The starting design is a nanobody that sits with its CDR2 loop against a helix of the target, a bacterial ABC transporter ATP-binding protein, while CDR3 reaches a target strand.

Target sequence: MARALVKAPQIILADEPTAALDHNTSIEVLRVIEKIVKKGATMIMVTHNEEIARMADRIVRIKDGVVFSIKENEHPSLADELEW

Starting design: QVQLVESGGGLVQTGGSLRLSCAASGRTSSIYLMGWFRQAPGKEREFVSSIYWDLGVTFYANSVKGRFTISRDNAKNTVYLQMNSLKAEDTAVYYCAALETPYALLITPRNADYWGQGTQVTVSS

Structure prediction before any mutation:
């Protein structure tokens, strides 16, 4: 069986990854996220920051424990394009 | 199950350069993130740089950005830290760390699974 030859896709989870960071450090972390997604990793992020949400391919909004809306974003913003 | 051995430390003058190596052995196929940390006397171990093992994406602490470069040689299971424009505040024991736990965005002292024994870097004026 060739299962050892196929590596599972990388999934990365981040819970408010910039919440405790200053602005410059937050931008650097967002740039890392851009790079890993460009390399094929799947990023799942929880954030309260609507500017950061503009970077996502898909935005899922949750209210009262249930999915409120799902928006596909055809033109995700780059980290350097955010206004915050 | 993963062993990490650092090398390349030493004494260097301010403005100088050193290249650290971290050779990984054992079950290296499980490594997800590799990183460099450092600890100066009387201080906590602090993050320096990291690299995603397969993806090759790098991250740097602000204090070393532009001066240090992390890289890897997958054929040798080795990660390097090229340190240029060294300053007195770079003096520390440098540790290599590896993380097997998937899904983490960053390697930290709390989540690292394996540590090397450290290599001393001393920057004198």

Residues are numbered sequentially along each chain, not by an antibody scheme. The binder's Y52, L55, V57 and F59 cover a stretch of the target helix that includes V29, V32 and I36. In CDR3, Y103 forms a backbone hydrogen bond with target L13, and L105 rests on target I12, A14 and I33. From the framework, N62 hydrogen-bonds to target T25 and K65 makes a salt bridge with target E28. Every structure and every gain, loss or tie described here is computed, not measured.

Carrying S29H in CDR1, the binder is predicted to bind about as well as the starting design. The serine only grazes target K7 and the histidine finds no lasting partner, so there seems little at stake here. The swap is not kept.

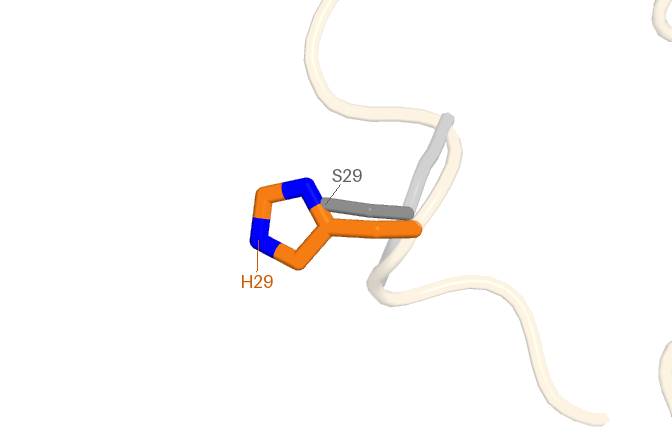
The binder's S29H, with no target residue near enough to draw; close-ups show the old side chain in gray, the new in orange and target residues in blue. Only one of the repeated predictions is pictured each time, with dashes for its possible hydrogen bonds; the text follows the consensus of the predictions, so the two can differ.

Predicted binding after Y103R in CDR3 is about unchanged. The tyrosine lies against target I11 and L13, whereas the arginine merely brushes L13. Binder P102 now meets I12 and takes over the backbone hydrogen bond to L13, which may offset this and the loosened contacts of framework N62 and K65. Y103 stays.

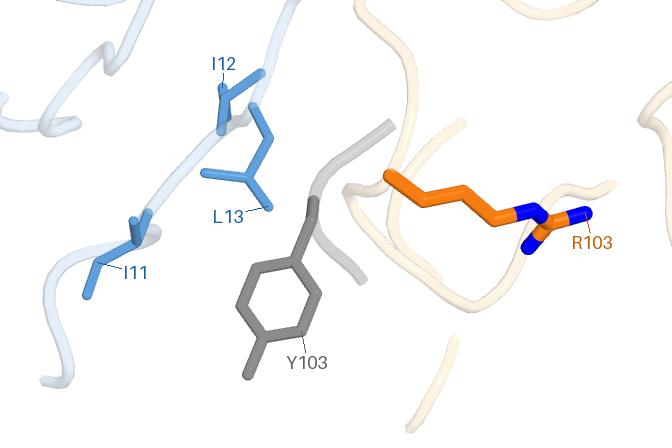
Y103R beside target I11, I12 and L13.

The consequence of V57G in CDR2 is a large predicted loss. Valine sits against K35 and I36 of the target helix, and with glycine the binder has no reliable placement. Removing the side chain probably leaves that surface uncovered.

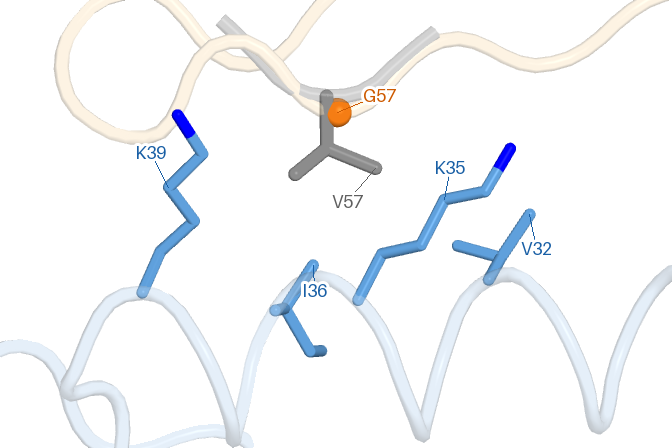
V57G, overlaid on the earlier pose, with target V32, K35, I36 and K39.

With V57S in place, the binder is expected to bind far worse, and its position is again uncertain. A small, polar serine is presumably a poor substitute for valine's two methyl groups against target I36 and the carbon stem of K35.

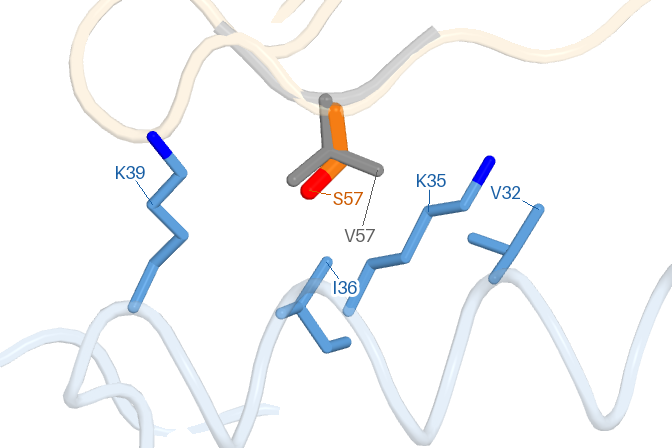
V57S, overlaid on the earlier pose, with target V32, K35, I36 and K39.

As a result of Y52R in CDR2, predicted affinity decreases. The tyrosine ring covers target V32 and I36, while the arginine mutant settles into no dependable arrangement. A flexible, charged side chain likely suits these nonpolar residues poorly.

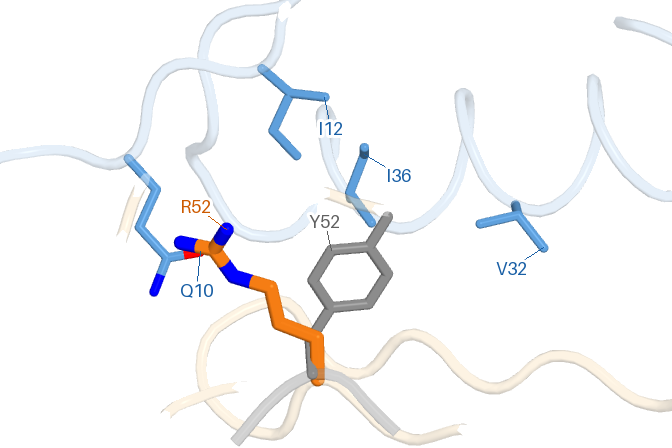
Y52R, overlaid on the earlier pose, with target Q10, I12, V32 and I36.

Mutant F59K, also in CDR2, has greatly diminished binding in the model. Phenylalanine spans target E28, V29 and V32. Lysine could in principle pair with E28, but no convincing complex emerges, suggesting that nonpolar cover for the valines matters more.

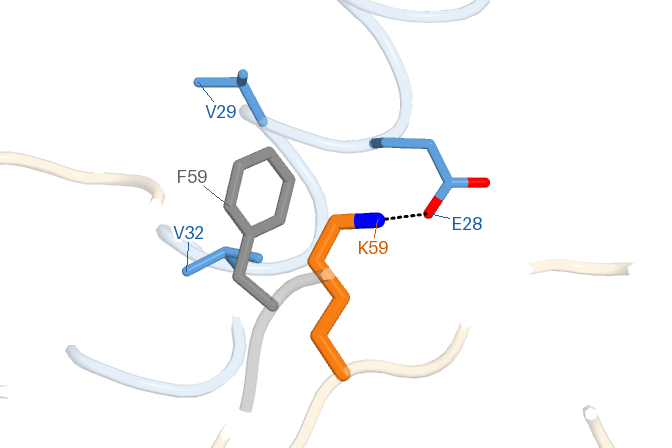
F59K beside target E28, V29 and V32.

Carrying V57K, the binder is severely impaired in predicted binding and cannot be placed with confidence. The swap trades a compact contact on target K35 and I36 for a long, positively charged chain, which target K35 and K39 may also repel.

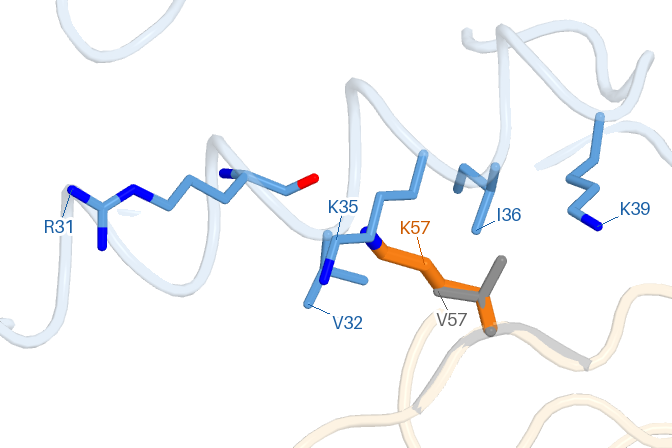
V57K, overlaid on the earlier pose, with target R31, V32, K35, I36 and K39.

Modelled binding after D54Y in CDR2 stays about level. The aspartate's salt bridge to target K7 gives way to glancing contacts with K7 and Q10, and framework N62 and K65 loosen as well. The bridge appears dispensable, but tyrosine brings no advantage and is not kept.

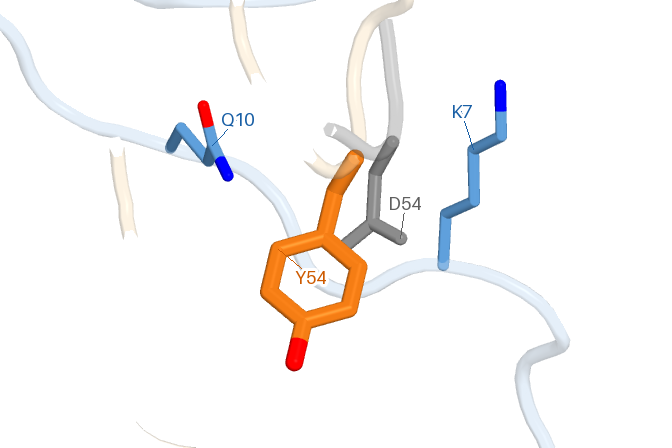
D54Y beside target K7 and Q10.

Y103M makes essentially no difference to the computed binding. Methionine gives up the contact with target I11 but still lies on L13 and keeps the backbone hydrogen bond, which needs no aromatic ring. The starting design remains the best design so far.

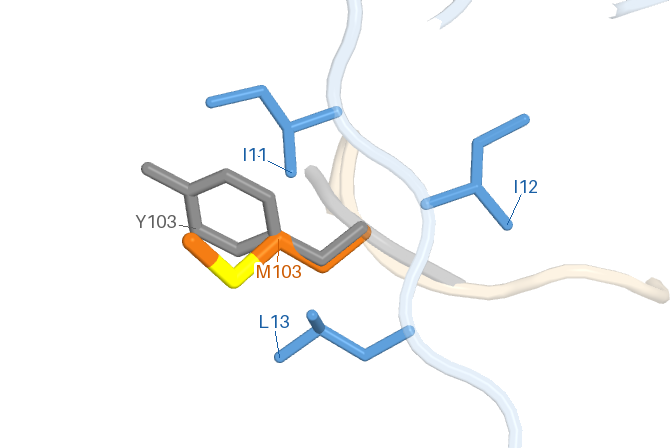
Y103M beside target I11, I12 and L13.

With L55G in CDR2, the binder is predicted to bind much worse. Leucine bridges Q10 in a target loop and I36 in the helix, and the glycine mutant has no trustworthy pose. Lost nonpolar bulk is a likely cause, perhaps along with a floppier CDR2.

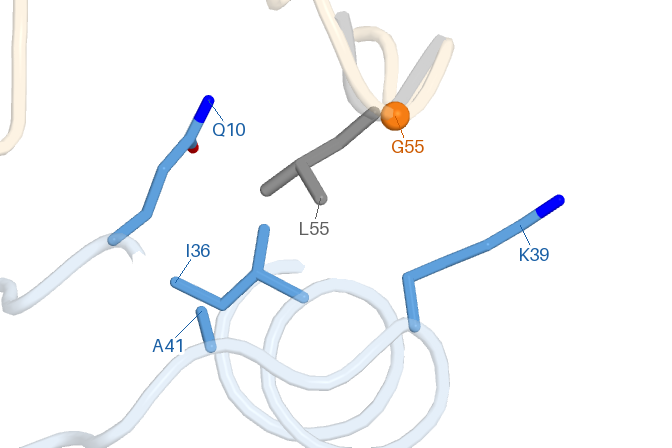
L55G, overlaid on the earlier pose, with target Q10, I36, K39 and A41.

As a result of T101S in CDR3, predicted affinity increases. Neither side chain holds a steady contact with the target. The backbone bond to target L13 passes from binder Y103 to P102, while Y103 leaves target I11 and L105 leaves I12. These shifts do not clearly explain the gain. This mutant becomes the best design so far.

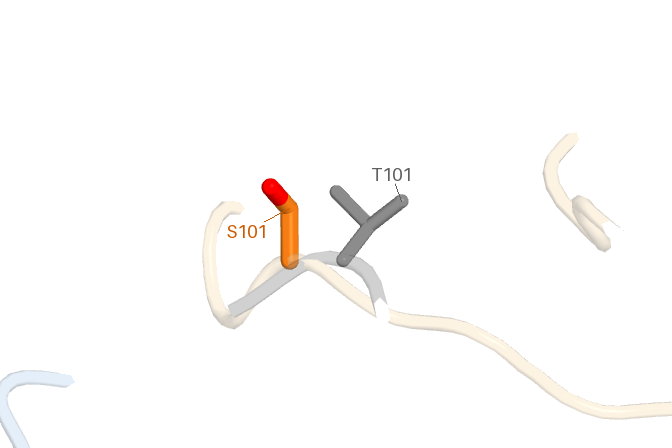
T101S, with no target residue near enough to draw.

Mutant F59L, built on the T101S design, has diminished predicted binding. Where phenylalanine reaches target E28, V29 and V32, leucine reaches only V32. In this setting the smaller side chain seems to cover too little of the helix, and F59 stays.

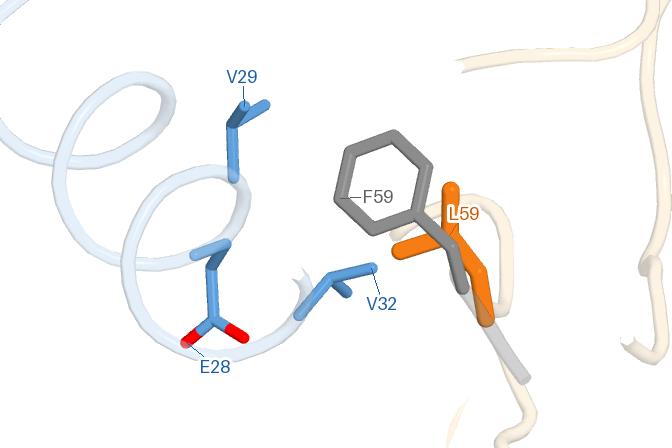
F59L beside target E28, V29 and V32.

Carrying Y32H, T58M and S101T together, the binder is predicted to improve on the best design so far. In CDR1, Y32 rests on target I12, whereas H32 only skims Q10 and I12. Binder position 58 grazes target V32 both before and after. With threonine back at 101, Y103 regains target I11 and its bond to L13, and L105 regains I12, although Y52 leaves target V32. No single swap can be given the credit, and all three are carried forward.

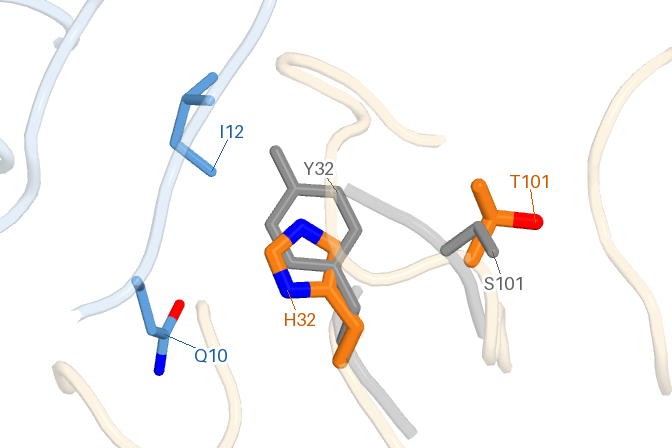
Y32H and S101T with target Q10 and I12.

Predicted binding after F59W is reduced. In the current design phenylalanine touches target E28 and V32, while tryptophan touches V29 and V32. The larger ring may fit this part of the helix less well, though the contacts alone do not settle it.

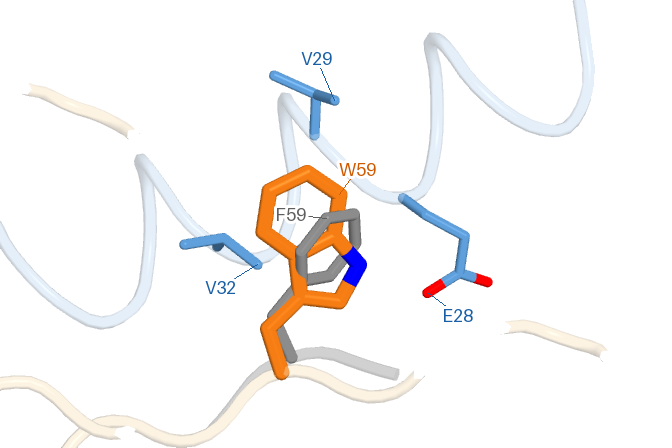
F59W beside target E28, V29 and V32.

The consequence of F59L, now in the design with H32, M58 and T101, is a predicted gain. This time leucine keeps both of phenylalanine's contacts, target E28 and V32. Binder V57 adds target V32 and K39, and L55 adds K39, while Y103 loses I11. The smaller residue may let CDR2 settle closer to the helix here, an effect that seems to depend on the rest of the binder, given the same swap's earlier loss. This is now the best design so far.

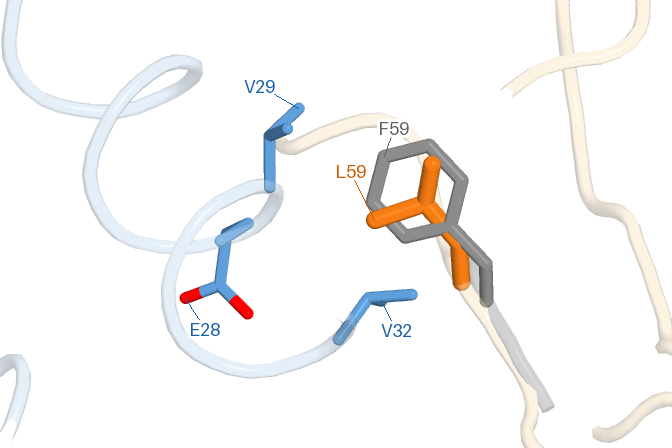
F59L in the design carrying H32 and M58, beside target E28, V29 and V32.

With Y52F in place, the binder is expected to bind about the same. Either ring lies on target I36, so the hydroxyl appears unnecessary. Binder L55 gains a backbone hydrogen bond to target K39 and Y103 recovers I11, without a clear benefit. Y52 is retained.

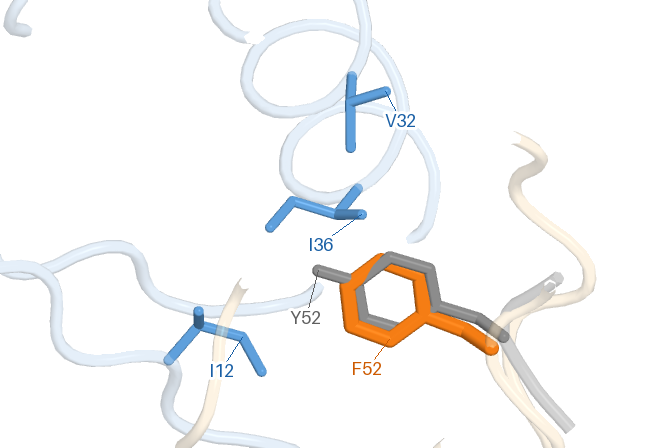
Y52F beside target I12, V32 and I36.

As a result of V57T, predicted affinity falls sharply. Valine touches target V32, K35, I36 and K39, but threonine keeps only V32. Binder L55 picks up K35, yet Y52 loses I36, L59 loses V32 and N62 loses its bond to T25. Threonine has nearly valine's shape, so the likely problem is a hydroxyl where a methyl group was.

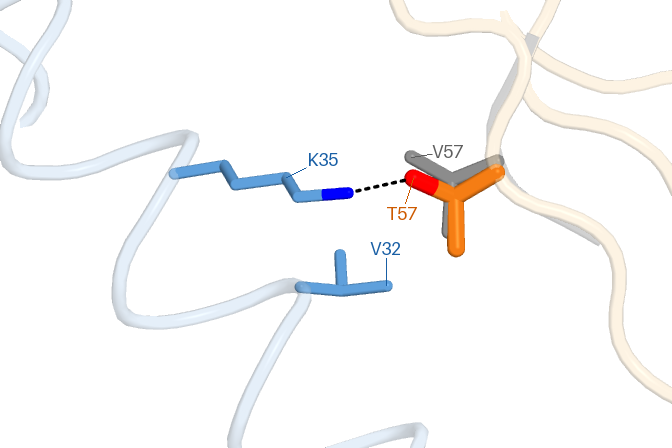
V57T with target V32 and K35, the earlier binder overlaid on the new pose.

Mutant V57Q has greatly diminished predicted binding. Valine's hold on the helix from target V32 to K39 gives way to a complex with no settled geometry. Glutamine's polar amide is probably another poor match for this surface, and V57 stays.

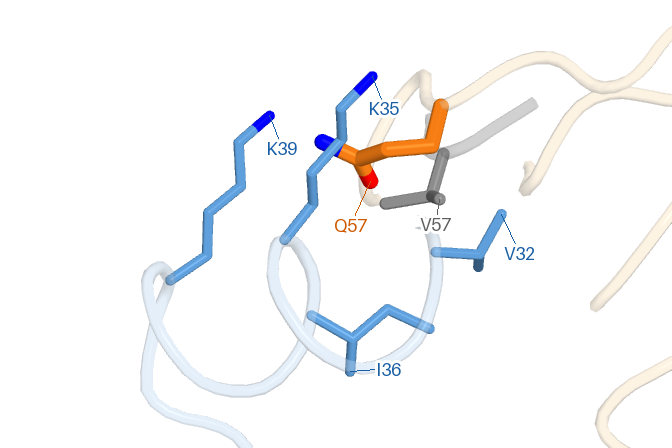
V57Q beside target V32, K35, I36 and K39.

The best design overall differs from the start by Y32H, T58M and F59L. It is predicted to bind far better, and its interface is modelled with confidence.

Final design: QVQLVESGGGLVQTGGSLRLSCAASGRTSSIHLMGWFRQAPGKEREFVSSIYWDLGVMLYANSVKGRFTISRDNAKNTVYLQMNSLKAEDTAVYYCAALETPYALLITPRNADYWGQGTQVTVSS

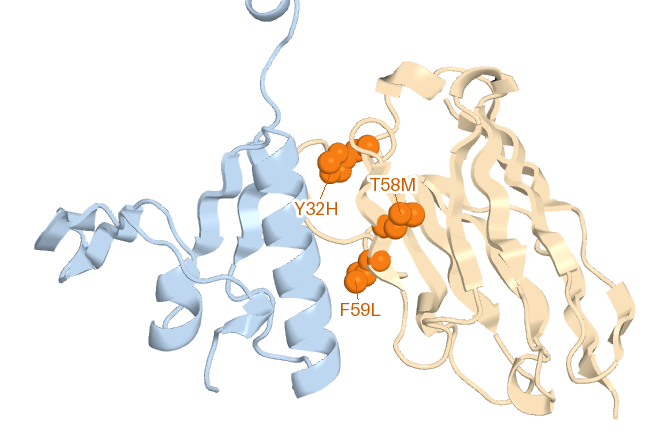
The final complex, with the target in pale blue, the binder in pale orange and the side chains that differ from the start as orange spheres.

The predictions favor nonpolar CDR2 side chains on the target helix around V32 and I36. Keep valine at binder position 57, since glycine and every polar or charged replacement tried there cost heavily. Keep leucine at 55 and an aromatic ring, tyrosine or phenylalanine, at 52. Position 59 favors leucine or phenylalanine, depending on the rest of the binder, with leucine ahead alongside H32, M58 and T101.

The favored design also pairs its CDR3 backbone with target L13, with some latitude in the side chain at 103. Its L105 lies on target I12, A14, P17 and I33, L106 on V29, and framework N62 and K65 meet T25 and E28, though none of these four binder residues was swapped. The swaps tried at binder positions 29 and 54 offer no predicted benefit. The changes to avoid are positive charge at 52, 57 or 59, glycine at 55 or 57, tryptophan at 59, and even a single hydroxyl at 57.